The target is a DinB-like domain-containing protein from the FCB group.

Target sequence: MQSGTSSERSGLAKRFGEVEREVADFFSSLRDDEFVHRVNDAWTPAEHLHHLNIGVSAVAKALGYPKLLPRVLFGRARGPSRTFEAVRDTYRGLLAGGGGATGAYVPPRDDPAAAQVPAHREALLARWGRVNARLVAAAESWTDAHLDRIRLPHPILGKLTVREMLFFTLYHNTHHVAAAKRRLDRFRSET

Starting binder sequence: PETPDEAIIDLFYYFFGDPAADGDPQDENVEILLDAKARGLDSLPPDVRRRFEAWRARGRPNQSP

Co-folded model of the target and the binder:
């Protein structure tokens, strides 16, 4: 699966599908009161899922446009894509230095009434399915050469190759589930 | 001072990162973005520039709650 062929693209699509299901299963498993519970000023689980929707949607939209657009806007990479682990570790280092979500990537504060929580979760999960399907479909049209040559900007990592952006997106999705799980465990232990 | 690339990156996120929109960016927004890349932010229609600058001001680095 590491040949630089269409099978590598299939391997990425499989990983996105697995992570999509992991995210959906976690957020579906919460009680309604847990899904919208805020600890201090931290994001609720709903806000984490909304943030993930925003991020995946942006990447999916960019990959869905003709490849000329990112070439014109952001130029071409001069070296090989970094590994998944290198992208992950760079991002973790920037977060440790005080980086975080900014601008349009900060979800709106969201405190739905208790009666509205089931519909709110259903809407967020439905969007999660749509944005991930769009991302996978768009990514499957990209050759390995295009994945490693064309760049997209990241708000704190700078310009990434498209492959690096896909690696970031995979990690970011699991990172936010882990963050939401830690807050949920704290809530459960204090009640 | 801000570089032209920084403004274009932010404009790209403004058009593609809209949290309320699941649909494709409008073709007009793509044309506006390409014009801004070629000729700078002065090419933006006034209403687009106003909304973009308001969005940008909200998006400056802040600590999340």
């Amino acid at each position: 699966m590491q040949s630089g062929t269409s099978s590598e693209r299939s391997g990425l699509a499989k990983r996105f599908g697995e992570v999509e299901r992991e995210v959906a299963d976690f957020f579906s498993s919460l009680r309604d009161d847990e899904f919208v519970h805020r600890v201090n000023d931290a994001w609720t689980p709903a806000e984490h899922l909304h943030h993930l929707n925003i991020g995946v949607s942006a990447v999916a939209k960019a990959l869905g446009y003709p490849k000329l657009l990112p070439r014109v806007l952001f130029g071409r990479a001069r070296g090989p894509s970094r590994t998944f682990e290198a992208v992950r570790d760079t991002y973790r280092g920037l977060l440790a230095g005080g980086g975080g979500a900014t601008g349009a990537y900060v979800p709106p504060r969201d405190d739905p009434a208790a009666a509205q929580v089931p519909a709110h979760r259903e809407a967020l999960l439905a969007r999660w399915g749509r944005v991930n399907a769009r991302l996978v479909a768009a990514a499957e049209s990209w050759t390995d050469a295009h994945l490693d040559r064309i760049r997209l900007p990241h708000p704190i990592l700078g310009k990434l190759t498209v492959r690096e952006m896909l690696f970031f997106t995979l990690y970011h999705n699991t990172h936010h589930v882990a963050a939401a799980k830690r807050r949920l465990d704290r809530f459960r232990s204090e009640t | 001072p801000e570089t032209p690339d920084e403004a274009i990156i932010d404009l790209f996120y403004y058009f593609f990162g809209d949290p309320a929109a699941d649909g494709d960016p409008q073709d007009e927004n793509v044309e506006i973005l390409l014009d801004a890349k070629a000729r700078g932010l002065d090419s933006l229609p006034p209403d687009v520039r106003r909304r973009f600058e308001a969005w940008r001001a909200r998006g400056r680095p802040n600590q999340s709650p």

All structures and binding outcomes here are computed from models of the complex, and none is measured.

Step 1. The starting binder has no reliably modelled position on the target, so its loop residue P25 has no contacts to assign. What does P25Y do?

Result. The prediction is about the same. With tyrosine in the loop the binder's placement is still uncertain, and the starting sequence remains the working design.

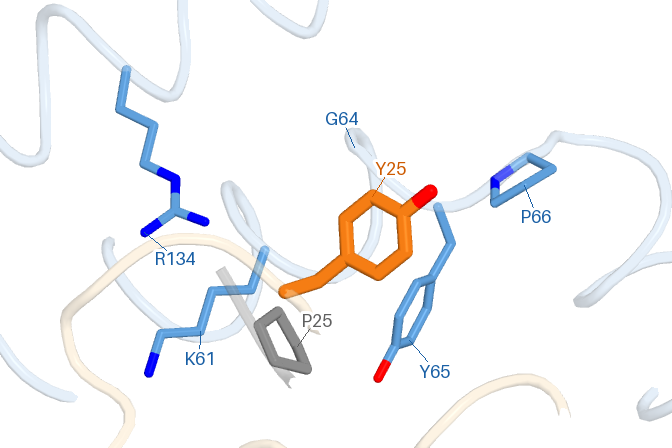
P25Y near target K61, G64, Y65, P66 and R134, with the old side chain in gray, the new one in orange and target residues in blue. These views use one predicted model apiece and draw its polar contacts as dashes; the text counts only contacts that most of the models share.

Step 2. Binder P65 ends the C-terminal tail and likewise has no definite partner. Does P65Q make a difference?

Result. The variant comes out level with the working design and is set aside. It too lacks a dependable placement, so there are no contacts to interpret.

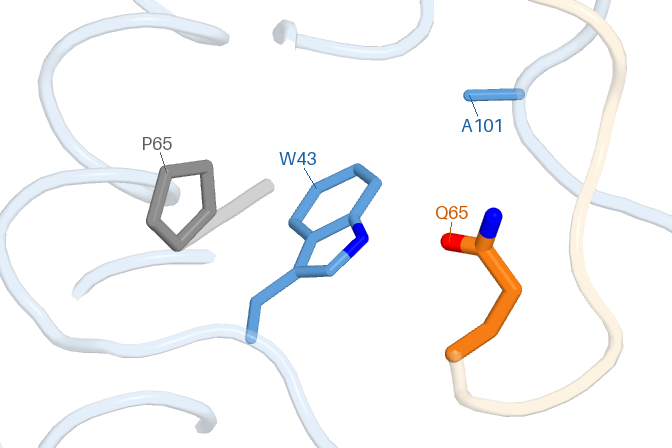
P65Q near target W43 and A101, with the old binder overlaid on the new pose.

Step 3. G17, in the binder's first helix, has no side chain and no assignable contacts. How does G17Y fare?

Result. It comes out ahead in the prediction and becomes the working design. The binder now takes a definite position, although Y17 only grazes target A104. So light a contact hardly explains the gain; replacing a flexible glycine may also steady the helix.

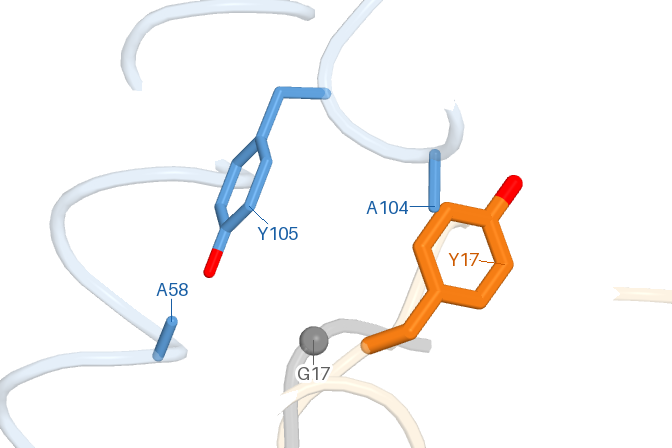
G17Y beside target A58, A104 and Y105.

Step 4. Binder loop residue D22 forms salt bridges with target R127 and R130 and a backbone hydrogen bond to target R134. What happens when D22Q removes its charge?

Result. The change is predicted to be harmless, but brings no gain and is not kept. Q22 has no lasting contact with the target, which suggests that the salt bridges add little, as is common for charge pairs exposed to water.

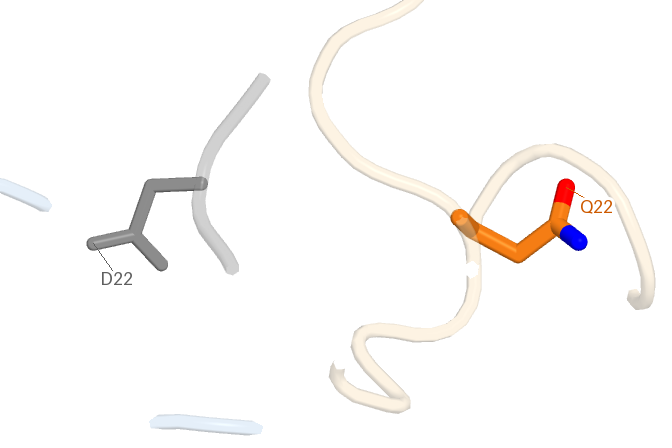
D22Q with the old binder overlaid on the new pose and no target residue near enough to draw.

Step 5. F16 in the binder's first helix rests against target K61, A62 and Y65. In the binder's tail, G59 brushes target T102, G103 and A104, and P61 lies on target T102. What comes of F16Y+G59Q+P61N?

Result. The modelled interaction is about as strong as before, and the working design stands. Y16 lies against target Y65 and hydrogen bonds to it, with a backbone hydrogen bond to target K61. Q59 meets target G103 and A104, bonding to the latter's backbone, while N61 has no regular partner. Gains and losses may cancel, or each may be small.

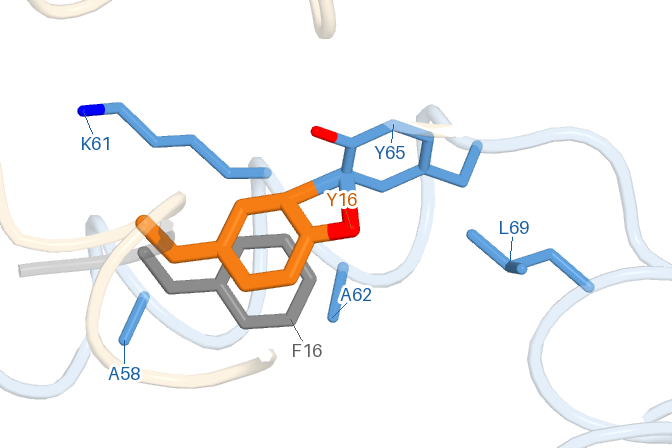
F16Y among target A58, K61, A62, Y65 and L69.

Step 6. Near the start of the binder's first helix, D5 makes a salt bridge with target K159. What is the effect of D5Y?

Result. The variant is inferior by the score and is dropped. The binder can no longer be placed with confidence. The lost charge need not be the cause, since a bulky aromatic ring may simply fit badly at this end of the helix.

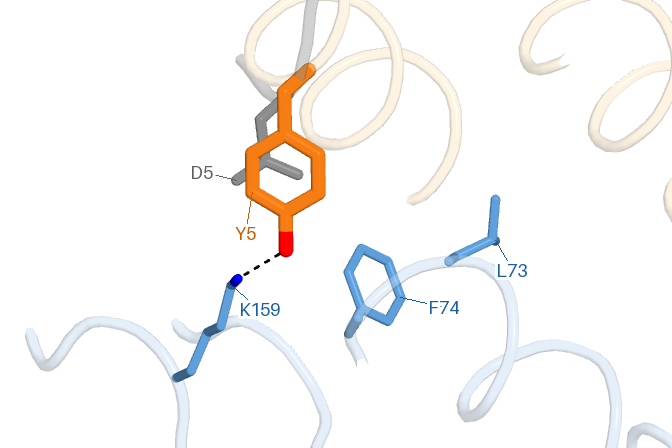
D5Y near target L73, F74 and K159.

Step 7. Binder F16 still lies against target K61, A62 and Y65. How does F16L, which trades the ring for a branched aliphatic side chain, compare?

Result. The modelled interaction gets far stronger, and F16L joins G17Y in the working design. L16 nestles against A58, K61 and A62 on a target helix and makes a backbone hydrogen bond to K61. The binder shifts: its D22 pairs with target K61, and its Q26 lies on target Y65 and hydrogen bonds to the backbone of target G64. Binder Y13, D24 and P25 lose links to target H154, R134 and Y65, respectively. Leucine probably suits this alanine-lined surface better than the rings of phenylalanine or tyrosine, letting the whole binder reseat.

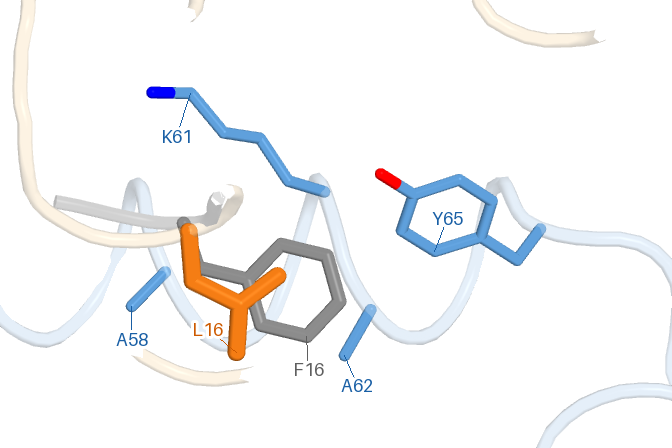
F16L beside target A58, K61, A62 and Y65.

Step 8. In the binder's tail, N62 leans on target T102. Does the smaller polar side chain of N62S matter?

Result. By the score the designs are roughly equal, so N62 stays. Serine only skims target H51 and Y105, suggesting that little depends on the asparagine's contact.

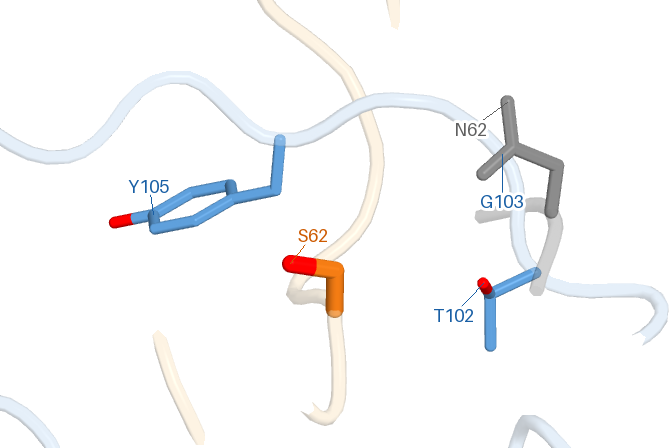
N62S near target T102, G103 and Y105, with the old binder superimposed on the new pose.

Step 9. Y13, in the binder's first helix, sits against target P153 and P155 and hydrogen bonds to the backbone of P153. What follows when Y13F deletes its hydroxyl?

Result. The prediction barely moves, and Y13 is retained. F13 contacts target P153, H154 and P155 without the hydrogen bond, so nonpolar contact with the proline rings appears sufficient.

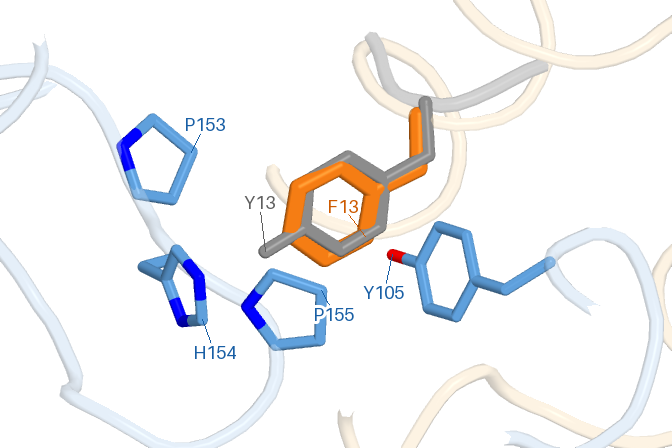
Y13F beside target Y105, P153, H154 and P155.

Step 10. Y13L removes the binder's aromatic ring from target P153 and P155 altogether. How does it rank?

Result. It ranks alongside the working design and is not adopted. L13 still reaches both prolines, but the binder moves. Its Y17, W55 and R58 gain contact with target P155, Y105 and A104, respectively, while its D5, F12 and K37 lose links to target K159, A62 and L73. Position 13 seems to accept different large hydrophobic side chains.

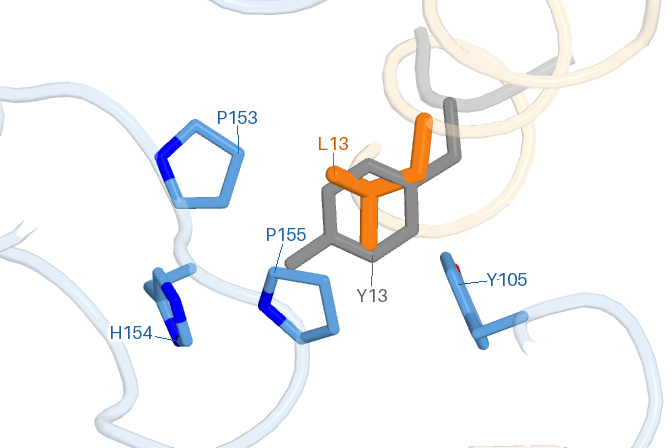
Y13L beside target Y105, P153, H154 and P155.

Step 11. One helical turn earlier, binder I9 touches target F74 and P153. What does shortening it with I9V do?

Result. The trim is predicted to be harmless, though the working design keeps I9. Valine reaches the same target residues, which probably explains the tie. The salt bridge from binder D5 to target K159 disappears at no evident cost.

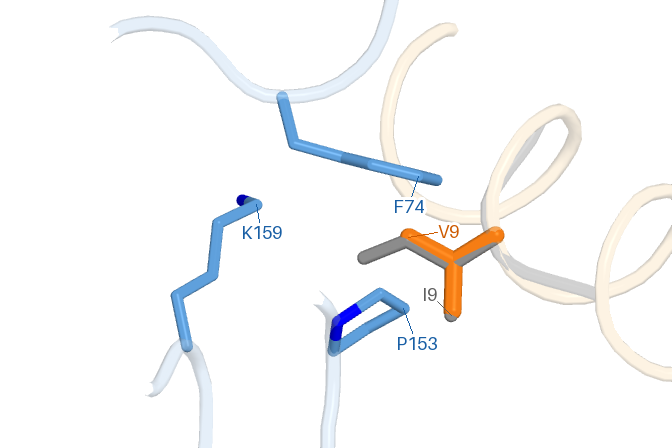
I9V near target F74, P153 and K159.

Step 12. Binder D22 now forms its salt bridge with target K61. What if D22P puts a rigid, uncharged residue in this loop?

Result. Predicted binding is essentially unchanged, and D22 stays. Proline finds no stable partner, and binder Q26 loses its hydrogen bond to target G64. These polar loop contacts look dispensable.

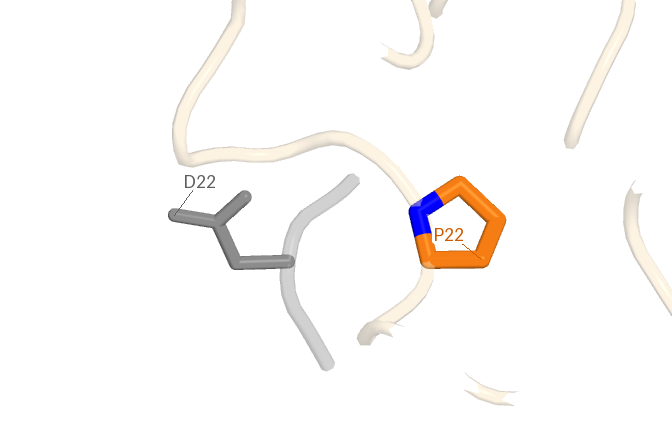
D22P with the old binder superimposed on the new pose and no target residue close enough to show.

Step 13. In the working design, binder Y17 lies across target I54, A58 and Y105. With L16 in place, what does the reversal Y17G do?

Result. The modelled interaction gets weaker, so Y17 is kept. Glycine makes no sustained contact. Binder D22 leaves target K61 for R130 and R134, binder A21 gains a backbone hydrogen bond to K61, and binder Q26 lets go of target G64 and Y65. The new polar links apparently cannot replace a ring covering a nonpolar patch.

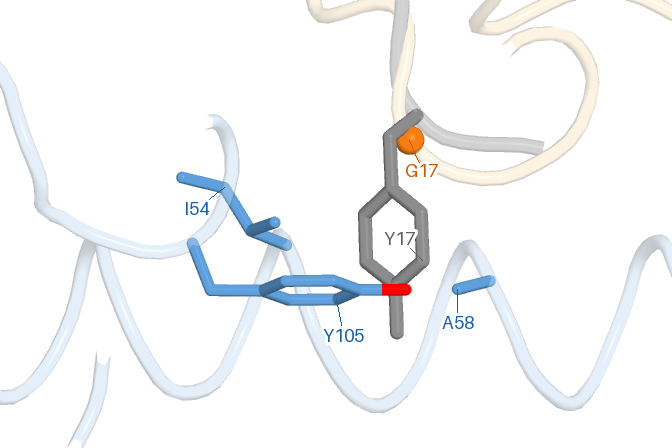
Y17G beside target I54, A58 and Y105.

Step 14. Binder Y17 covers target I54, A58 and Y105. In the tail, binder G59 lightly touches target G103 and A104, as binder Q63 does target G100 and I156. How does Y17S+G59A+Q63L perform?

Result. It comes out behind in the prediction and is discarded. S17 and L63 have no consistent contacts, and A59 grazes what glycine did. Binder Y13 gains a hydrogen bond to the backbone of target H154, binder P25 replaces Q26 against target G64 and Y65, and binder D22 parts from target K61. Losing the tyrosine ring is the likeliest cause given step 13, though the changes are not separated.

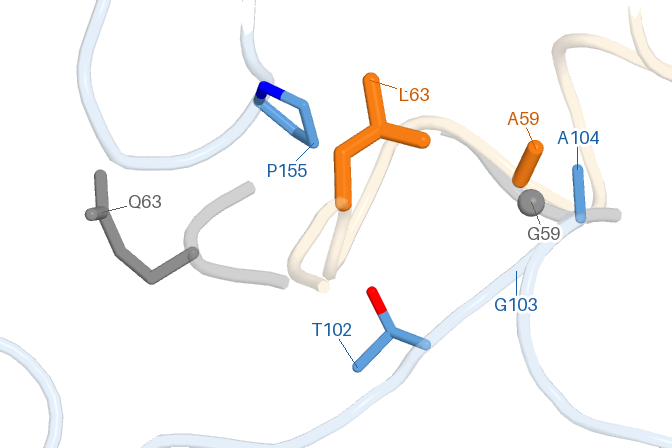
Q63L+G59A near target T102, G103, A104 and P155, with the old binder overlaid on the new pose.

Step 15. Binder Q26 contacts target Y65 and the backbone of G64, R58 in the binder's third helix just reaches target G103, and binder Y17 rests on target I54, A58 and Y105. What is the outcome of Y17D+Q26V+R58L?

Result. The combination is predicted to be harmful, and the working design is unaltered. None of the new residues holds a contact, and the binder shifts. Its L16 slides from target A58 to Y65, its D22 swaps target K61 for R130, its D18 gains a backbone hydrogen bond to target K61, and its N29 leaves target Y65. A short, charged aspartate plausibly suits the nonpolar patch poorly, but the other changes may contribute.

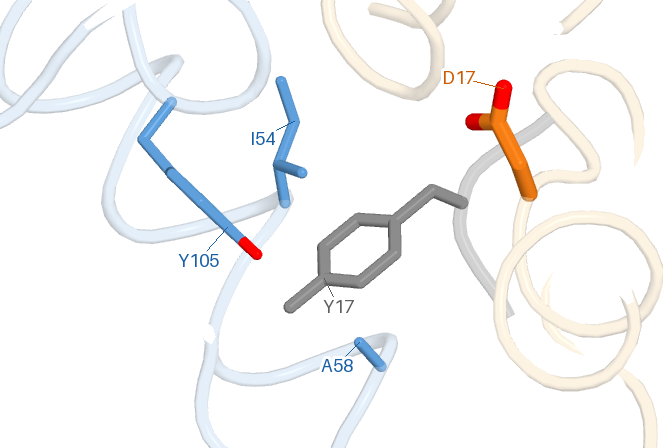
Y17D beside target I54, A58 and Y105.

Step 16. Binder tail residue S64 makes glancing contact with target Y105, H154 and P155. Does S64A alter the prediction?

Result. Neither design is clearly superior by the score, so S64 remains. A64 sits on target W43 and makes backbone hydrogen bonds to target H51 and H176. Binder P65 gains target L95, while binder Y17 and P61 lose target Y105. The tail seems to exchange one resting place for an equivalent one.

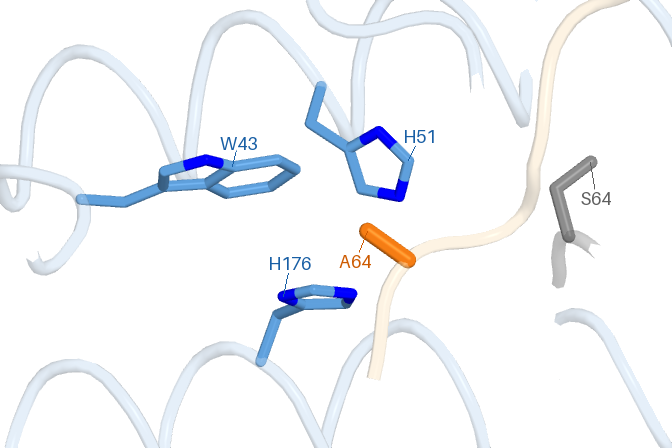
S64A near target W43, H51 and H176, with the old binder superimposed on the new pose.

Step 17. Binder loop residue Q26 hydrogen bonds to the backbone of target G64 and, like N29 in the binder's second helix, lies against target Y65. Binder Q63 skims target G100 and I156. What does Q26R+N29V+Q63V do?

Result. The set is predicted to be helpful and enters the working design. V29 keeps the contact with target Y65, V63 settles on target P155, and R26 has no fixed partner. Binder G23 gains a backbone hydrogen bond to target Y65, binder D24 a salt bridge with target R134, and binder P25 a contact with target G64. Binder Y17 and P61 lose target Y105, and binder D22 loses target K61. Valines may match the tyrosine and proline rings better than polar amides do, but no single change can be credited.

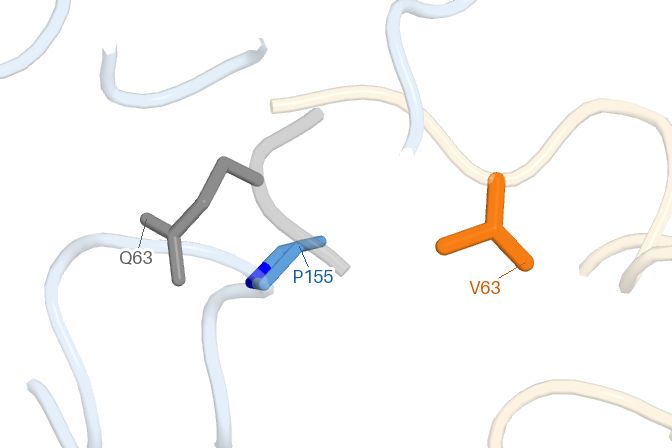
Q63V beside target P155, with the old binder overlaid on the new pose.

Step 18. Binder D5 pairs with target K159 from the first turn of its helix. How does D5P fare?

Result. The prediction is a near tie, and D5 is kept. P5 has no persistent contact. Binder D22 regains target K61 and binder R26 reaches target G64 and Y65, while binder G23, D24 and P25 lose the contacts just gained. The D5 salt bridge thus looks optional, and proline is often tolerated in a first helical turn. The setback with D5Y may reflect its bulk or the earlier design that carried it.

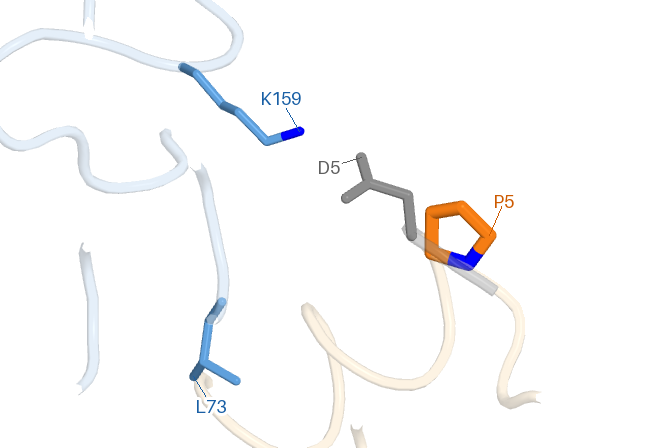
D5P near target L73 and K159.

The best design overall is F16L+G17Y+Q26R+N29V+Q63V, which comes out far ahead of the start in the prediction and has a confidently modelled interface.

Its sequence: PETPDEAIIDLFYYFLYDPAADGDPRDEVVEILLDAKARGLDSLPPDVRRRFEAWRARGRPNVSP

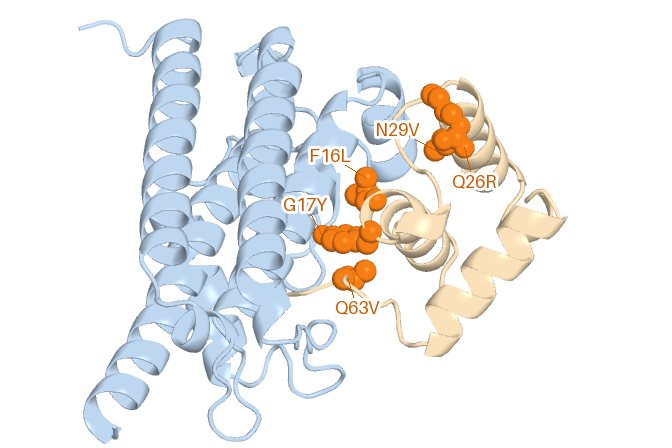
The whole final complex, with the target in pale blue, the binder in pale orange and the side chains that differ from the start as orange spheres.

The predictions favor a mostly hydrophobic binding face built on the binder's first helix. The clearest preferences are leucine at binder position 16, against target A58, K61 and A62, and tyrosine at 17, over target I54 and A58. Binder I9 and Y13 cover target F74, P153 and P155, with valine tolerated at 9 and phenylalanine or leucine at 13. Binder I8 and F12, together with V30, L33, L34 and K37 in the second helix, extend the face over target residues including Y65, L69, V72, L73 and F74, although no step tests them. Valines at binder positions 29 and 63, facing target Y65 and P155, are favored as a set with R26.

The predictions argue against an aromatic ring at binder position 16, tyrosine at 5, and glycine or probably any small polar residue at 17. Salt bridges and hydrogen bonds in the binder's loop and tail often come and go with little computed effect, so well-fitted nonpolar side chains appear to matter more to this target than extra polar contacts.